The site on this Methanobacterium type II toxin-antitoxin mRNA interferase toxin (RelE/StbE family) posed a problem of mixed chemistry. Acidic and basic side chains lay around exposed strand backbone and hydrophobic patches, so an antibody Fv had to suit all of them at once. Every structure and binding effect described here was calculated, not measured.

Target sequence: MTFFLDVSDEAKHRLRKLKKKDPELTKRILKKFDLIIKNPYHYEVLKGDLHDARKAPVGDKYRIIFDIHEDEKSVIILLFGHRKDIYTKNELFKAFQKSKKRR

Starting Fv: VH: EVKLVESGGGLVQPGGSRKLSCAASGFTLNDYNMAWVRQAPGKGPEWVAFIHAFFDNKYYADTVTGRFTISRENAKNTLYLEMSSLRSEDTAMYYCARMLDRNSDDDEDEYWGQGTSVTVSS VL: DVVMTQTPLSLPVSLGDQASISCRSSQSLLSSSGENRLHWYLQKPGQSPKLLIYKLSNRASGVPDRFSGSGSGTDFTLKISRVEAEDLGVYFCSQNLQGMQTFGGGTKLEIK

Predicted complex (target, then binder):
Amino acid sequence: MTFFLDVSDEAKHRLRKLKKKDPELTKRILKKFDLIIKNPYHYEVLKGDLHDARKAPVGDKYRIIFDIHEDEKSVIILLFGHRKDIYTKNELFKAFQKSKKRR
Amino acid sequence: EVKLVESGGGLVQPGGSRKLSCAASGFTLNDYNMAWVRQAPGKGPEWVAFIHAFFDNKYYADTVTGRFTISRENAKNTLYLEMSSLRSEDTAMYYCARMLDRNSDDDEDEYWGQGTSVTVSS
Amino acid sequence: DVVMTQTPLSLPVSLGDQASISCRSSQSLLSSSGENRLHWYLQKPGQSPKLLIYKLSNRASGVPDRFSGSGSGTDFTLKISRVEAEDLGVYFCSQNLQGMQTFGGGTKLEIK
């Protein structure tokens, strides 16, 4: 079953910038969105301040962080970025808090 | 000022094809979730096709799946609906719409075009 | 799909009357965060539908305060405290909790 895709404002902003800078990475990220919505529970659950959010890899270096809204049958892409620093980005926690309030 | 203008409707025979266009101005079409919504005479509106902001993830009503295709052309800021294998029950006013974003914290108005009429009749 | 059912189909009124329109959904529209994902639209003759009330009770921009929405779960009501000529037309309820939005069949508000 395919979930409906939603994208946070923070992730949309990053996508607009990345599209111009690195079209190939953008294609890989968007392709992963398609895989995530087909089987979102496949991906690892995060702990701590991001508990219940999930991560999906894009190659070795990048991660997509997302949340699942079962009642809406939707996935919300919270943010994407380099694995070394994505988990400390204020943008991610802002998007996550908005997603939790929406639930 | 946000504006959506549909065109390409008209009379068509059953089994025929049509391509509707929606010219958008006052905003960048690729930045928003967009839809085609139809309304048969005397009936409520029905979403028939939806396309996500930024990429080509698409959804279709069961009544049109396999026959209709939504697309956009970002260079022209234009949304399209390609319709094939048309049936009498596809007769409706077709609207292009920028719909509410479920993710937005702020109130956000919807914008609908004036519509273009498609009549499928033998 | 979530089915939206409106009553009445036609509501004749005199100007200045209070009007009340009912909408029922085939399943709850209450999200896990406590929001009712129920919206109201007005379609005036010869025009496209326009958003009137979103998320149960929030008036869209430019909508007068004589319009109010209420209800919960599966039963919803739109009230107009003093009907004016500009309020005449067809009212639709809709949901966007799951998937593509679905709409009711409409209630025509018309002069007696």

Antibody residues carry HC or LC for the heavy or light chain, numbered sequentially along each, and residues without a prefix belong to the target. The starting Fv served as the first lead.

## Candidate 1: HC F54H

HC F54, in CDR-H2, packed against K12 and R16. With histidine there, computed binding hardly moved, and the lead stayed. The new ring kept that packing and hydrogen-bonded to R16, but the HC D31 salt bridge to R16 disappeared, possibly cancelling any gain.

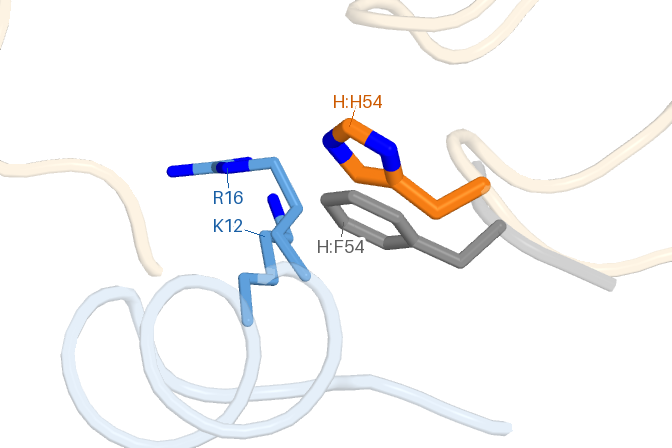
HC F54H beside K12 and R16, with the old side chain gray, the new one orange and target residues blue. Here and below, any dashes link polar atoms that lie close in one sampled model; the text follows the consensus of the predictions, so the two can differ.

## Candidate 2: HC Y59L

HC Y59 lay against F4 and hydrogen-bonded to the backbone of F3 and L5. Leucine was predicted to be tolerated but was not adopted. It retained only the F4 packing, suggesting that those hydrogen bonds were dispensable.

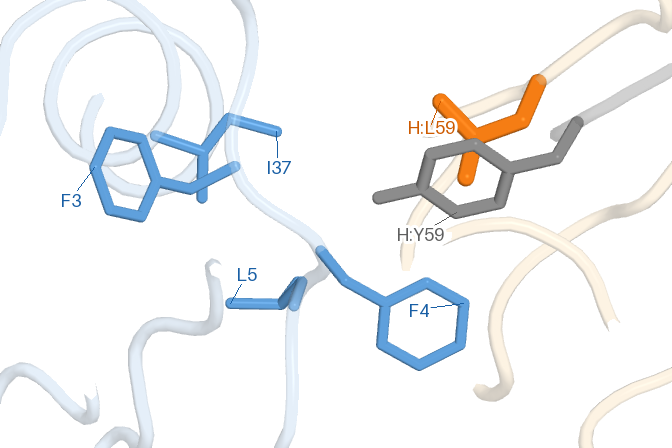
HC Y59L with F3, F4, L5 and I37.

## Candidate 3: HC H52D and LC S33N

HC H52 packed on L5 and bonded to its backbone, while LC S33 bonded to the backbone of the target's tail, K101 to R103. The modelled interface deteriorated severely, leaving no reliable pose. A carboxylate may have been poorly suited to the edge of the L5 strand, though this pair could not establish that.

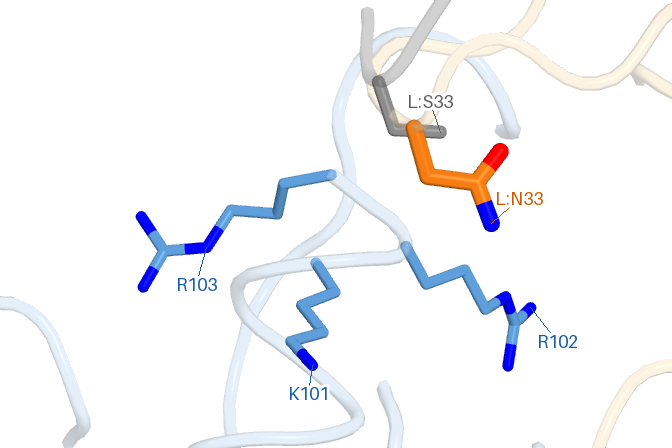
LC S33N with target K101, R102 and R103.

## Candidate 4: LC S32G and LC S33G

These CDR-L1 serines hydrogen-bonded to D71 and the tail. Replacing both was computed to be neutral, so the current lead stood. The glycines still reached D71 and target R102 through their backbone, which apparently sufficed.

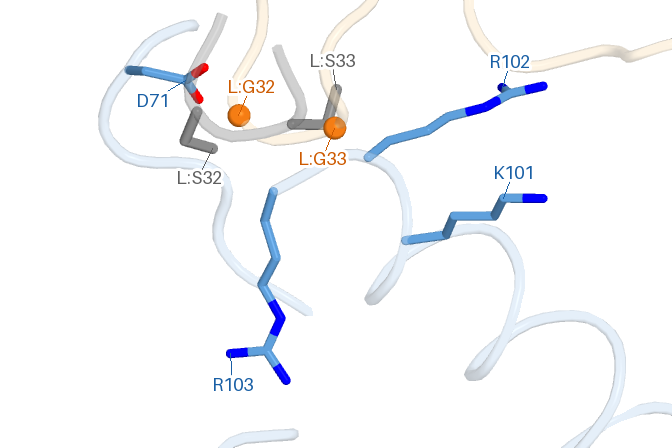
LC S32G and LC S33G with target D71 and K101 to R103.

## Candidate 5: HC D101L and LC Q98N

HC D101 formed a salt bridge with K12 near the like-charged D9. LC Q98 bonded to the D71 backbone and packed on E72 and K73. Together the mutations were predicted to be highly damaging, and no dependable pose emerged. Lost charge pairing, the amide's shorter reach or both could have been responsible.

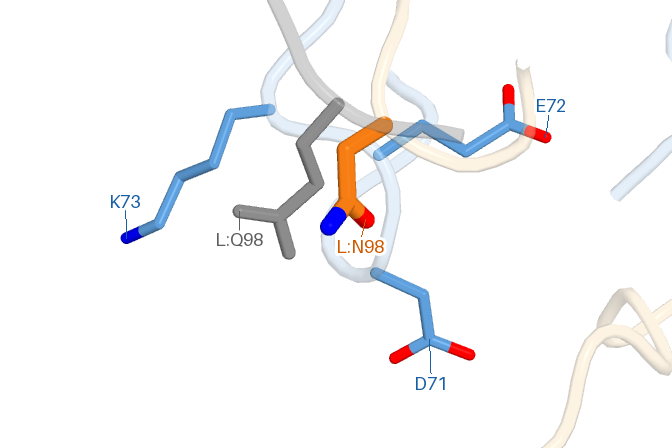
LC Q98N with D71, E72 and K73.

## Candidate 6: HC R102E

HC R102, in CDR-H3, packed on F4 and paired with D6, despite the target's own R102 nearby. Computed binding went down sharply, and the complex could not be modelled with confidence. The reversal probably turned attraction to D6 into repulsion, in a patch that also held E72.

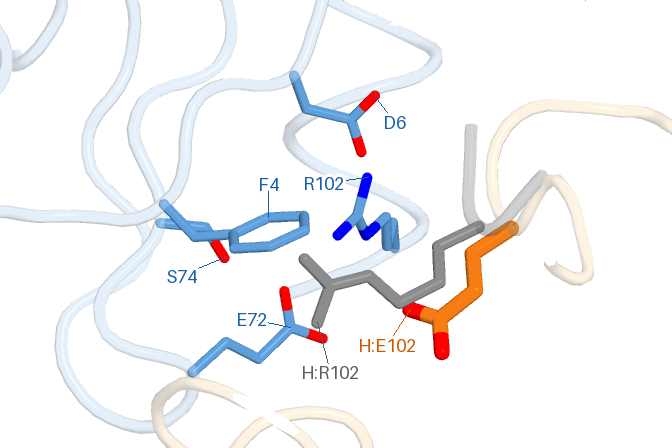
HC R102E with target F4, D6, E72, S74 and R102.

## Candidate 7: LC S32Q and LC G99L

LC S32 bonded to D71 and R103, and LC G99 only grazed F4 and E72. The pair was computed to be unfavorable. Glutamine kept R103 but lost D71. Leucine reached F4 while HC F50 and HC R102 lost their packing there, so it may have crowded them out.

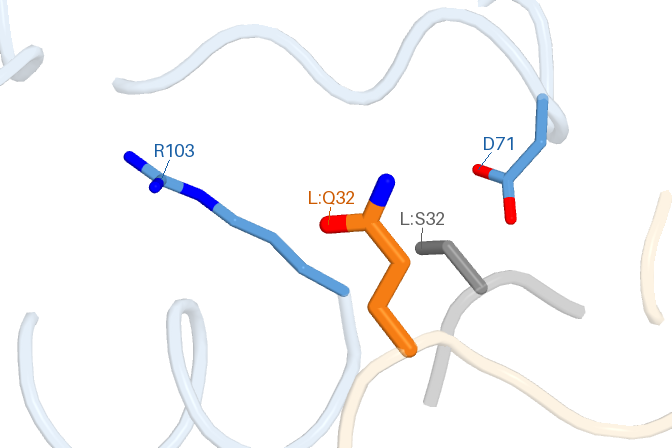
LC S32Q with D71 and R103.

## Candidate 8: HC F55L and HC D106E

HC F55 sat on L5, L30 and F33, whereas HC D106 had no stable partner. The modelled interface improved, making this the current lead. Leucine covered the same hydrophobic patch, and the longer glutamate packed on D9 and hydrogen-bonded to H13. That reach may have outweighed the like charge of D9, but neither mutation was tested alone.

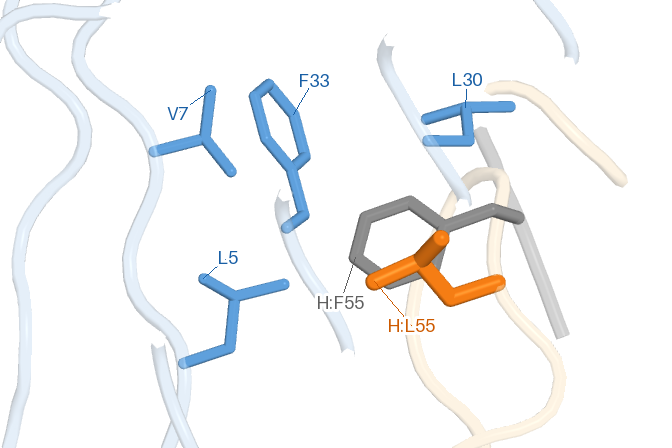
HC F55L with L5, V7, L30 and F33.

## Candidate 9: HC H52N and HC E108Q

HC H52 held L5 through packing and a backbone hydrogen bond; HC E108 made no lasting contact. The combination was predicted to be advantageous and was carried forward. Asparagine preserved the L5 contacts, and HC Q108 remained unengaged. The HC D31 bridge to R16 and the HC Y59 bond to F3, both lost in candidate 8, returned. A better fit at the strand or less charge on the acidic CDR-H3 could explain the gain.

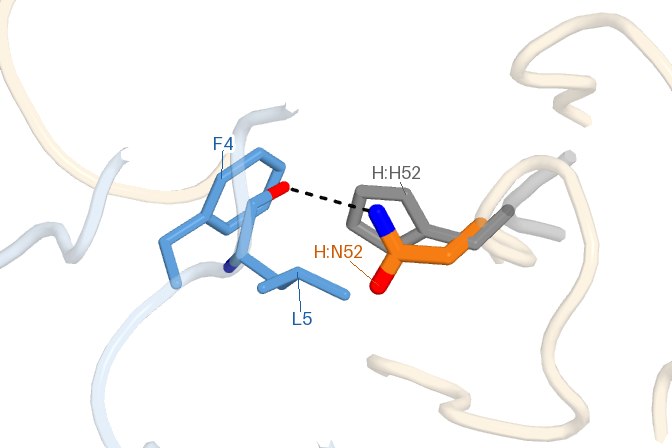
HC H52N with F4 and L5.

## Candidate 10: LC S33N

LC S33 packed along K101 to R103 and bonded to their backbone. Computed binding stayed about level, and the mutation was dropped. Asparagine merely brushed K98, K101 and target R102, so the tail contacts seemed to contribute little. This also pointed to HC H52D as the likelier problem in candidate 3, although the background had changed.

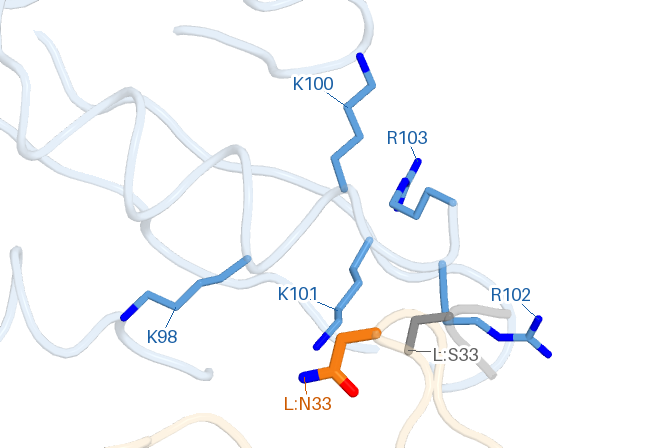
LC S33N with target K98 and K100 to R103.

## Candidate 11: HC N57Y and HC R102W

HC N57 scarcely reached D34 and I37, while HC R102 now formed salt bridges with D6 and E72. These mutations were predicted to destabilize the complex. Tyrosine packed on L5, D34 and I37 and added backbone hydrogen bonds, but tryptophan only skimmed target R102. As in candidate 6, losing the positive charge was a plausible cause.

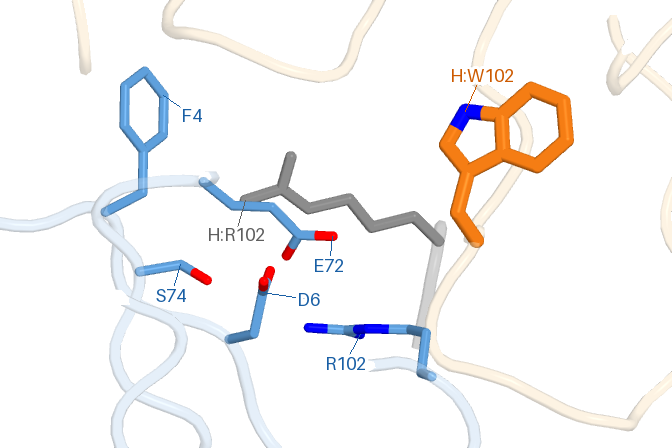
HC R102W with target F4, D6, E72, S74 and R102.

## Candidate 12: HC F54Y and HC D101Y

HC F54 rested on K12, L15 and L30, and HC D101 paired with K12. The double substitution was predicted to be tolerated, without displacing the current lead. HC Y54 contacted V7, L15, K19 and L30, while HC Y101 packed on D6 and K12. Aromatic packing may have compensated for the loss of the K12 bridge and of the one between HC R102 and D6.

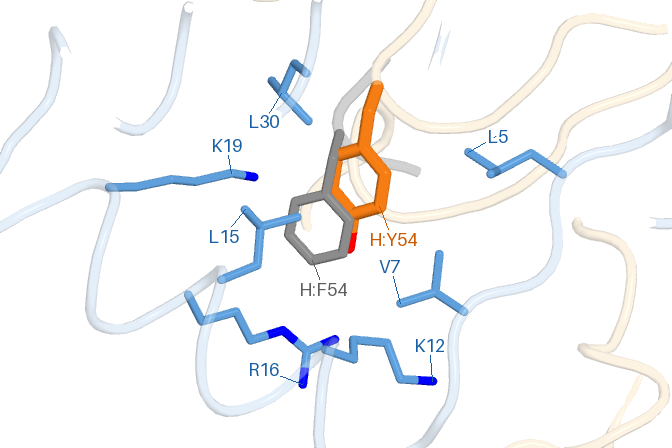
HC F54Y with target residues including V7, K12, L15, K19 and L30.

## Candidate 13: HC D101S and HC S104A

HC D101 bridged to K12, and HC S104 hydrogen-bonded to D9. Computed binding went down. The new serine made only glancing contacts, and alanine bonded to target R102 through its backbone. HC N52 also lost its bond to L5. Unlike tyrosine, these small residues probably offered too little in exchange.

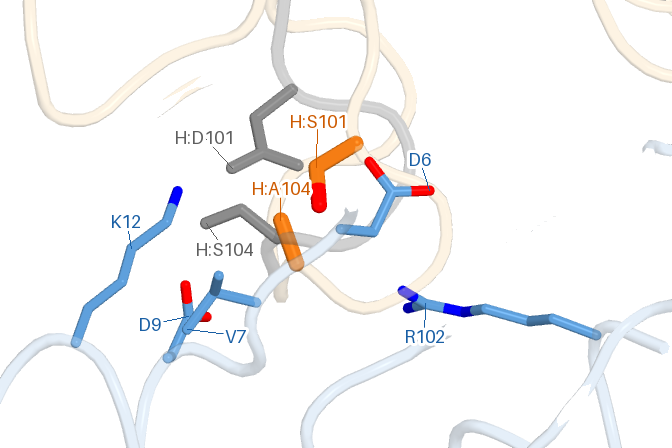
HC D101S and HC S104A with target D6, V7, D9, K12 and R102.

## Candidate 14: HC M99P

HC M99, at the base of CDR-H3, had no persistent contact with the target. Proline was predicted to stabilize the complex and entered the current lead. It had no steady partner either, so contacts did not explain the result. Its restricted backbone may have helped hold the loop in a suitable shape.

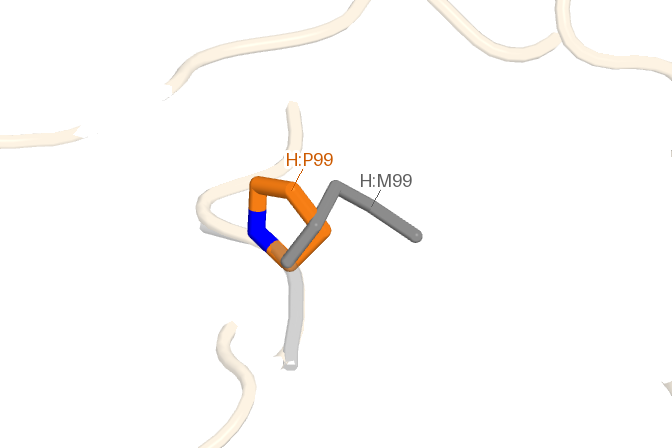
HC M99P, with no target residue near enough to be drawn.

## Candidate 15: HC D101L and HC S104G

The original residues again engaged K12 and D9, respectively. This pair was computed to be strongly unfavorable. The pose shifted, leucine hardly met K12, and glycine found no partner. Neighboring contacts went too, including the HC N103 bond to D6. Removing both polar anchors while adding flexibility may have unsettled the loop.

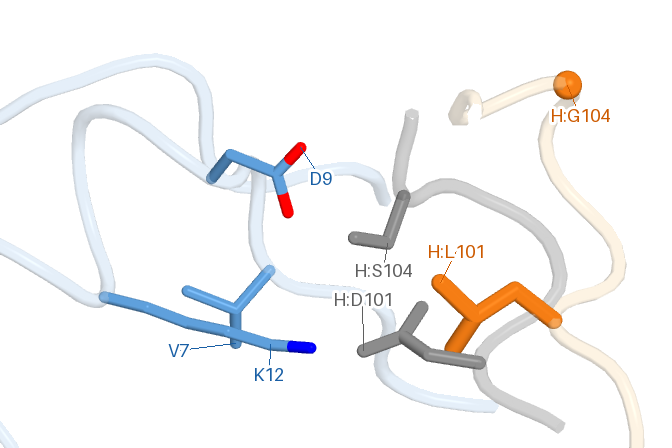
HC D101L and HC S104G with V7, D9 and K12.

## Candidate 16: HC E106H and LC S32D

HC E106 packed on and bonded to D9 and H13, while LC S32 now touched H69 and bonded to E72. The modelled interface deteriorated. Histidine made no steady contact, and aspartate, despite a backbone hydrogen bond, put its charge beside the acidic D71. Either change could have accounted for the decline.

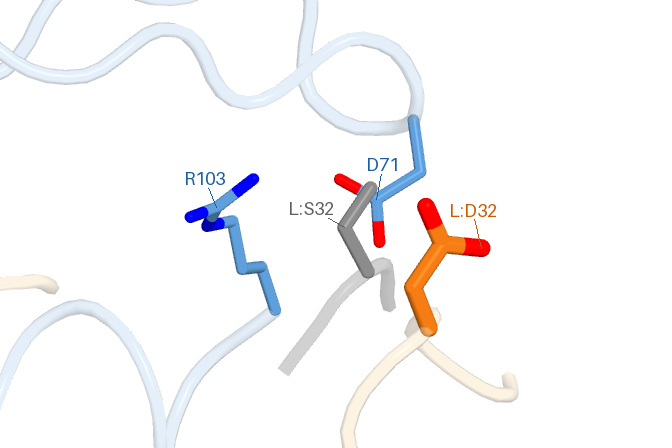
LC S32D with D71 and R103, the old binder superimposed on the new pose.

## Candidate 17: HC N30D and HC L55S

HC N30, in CDR-H1, lay just within reach of K19, and HC L55 packed on L5, L30 and F33. Computed binding went up, and the candidate became the current lead. Aspartate formed a salt bridge with K19, while serine only lightly touched L5 and L30. The bridge was an appealing explanation, but the separate effects remained unknown.

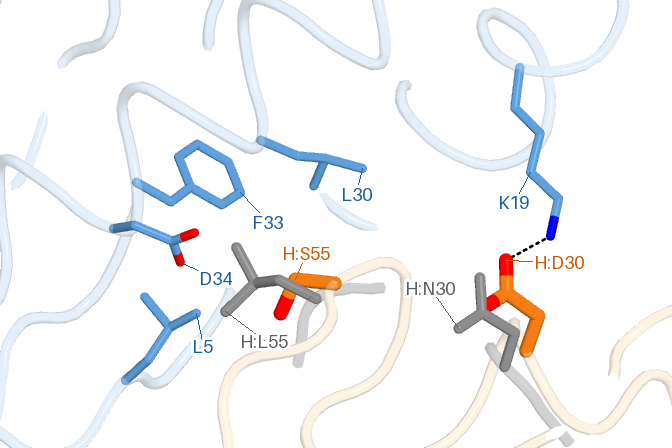
HC N30D and HC L55S with L5, K19, L30, F33 and D34.

## What the predictions favored

Candidate 17 was the best design overall, with much better predicted binding than the start and a confidently modelled interface. It carried HC N30D, H52N, F55S, M99P, D106E and E108Q, with LC unchanged.

Final Fv: VH: EVKLVESGGGLVQPGGSRKLSCAASGFTLDDYNMAWVRQAPGKGPEWVAFINAFSDNKYYADTVTGRFTISRENAKNTLYLEMSSLRSEDTAMYYCARPLDRNSDEDQDEYWGQGTSVTVSS VL: DVVMTQTPLSLPVSLGDQASISCRSSQSLLSSSGENRLHWYLQKPGQSPKLLIYKLSNRASGVPDRFSGSGSGTDFTLKISRVEAEDLGVYFCSQNLQGMQTFGGGTKLEIK

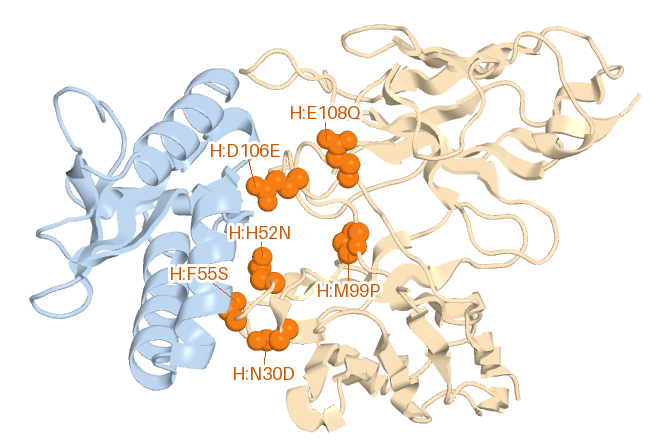
The final complex, with the target pale blue, the binder pale orange and the mutated side chains as orange spheres.

The predictions favored matching charge patch by patch: acids at HC 30 and 31 facing K19 and R16, and arginine at HC 102 facing D6. HC D101 paired with K12, though tyrosine passed there alongside HC F54Y. Polar HC N103, S104 and E106 engaged D6, D9 and H13, and proline suited the loop base at HC 99.

Along the strand, the preferred design placed a neutral amide at HC 52 against the L5 backbone and HC F50 against F4. HC 54 accepted each aromatic ring tried, whereas HC 55 did not need bulk and HC 59 did not need its hydroxyl. LC R37 and Q98 held the region around E72, and small residues sufficed at LC 32 and 33.

The clearest thing to avoid was an acid at HC 102. On evidence from paired mutations only, the predictions also disfavored tryptophan there, acids at HC 52 or LC 32, leucine at LC 99, and leucine or serine at HC 101, especially when the HC S104 hydroxyl was lost as well.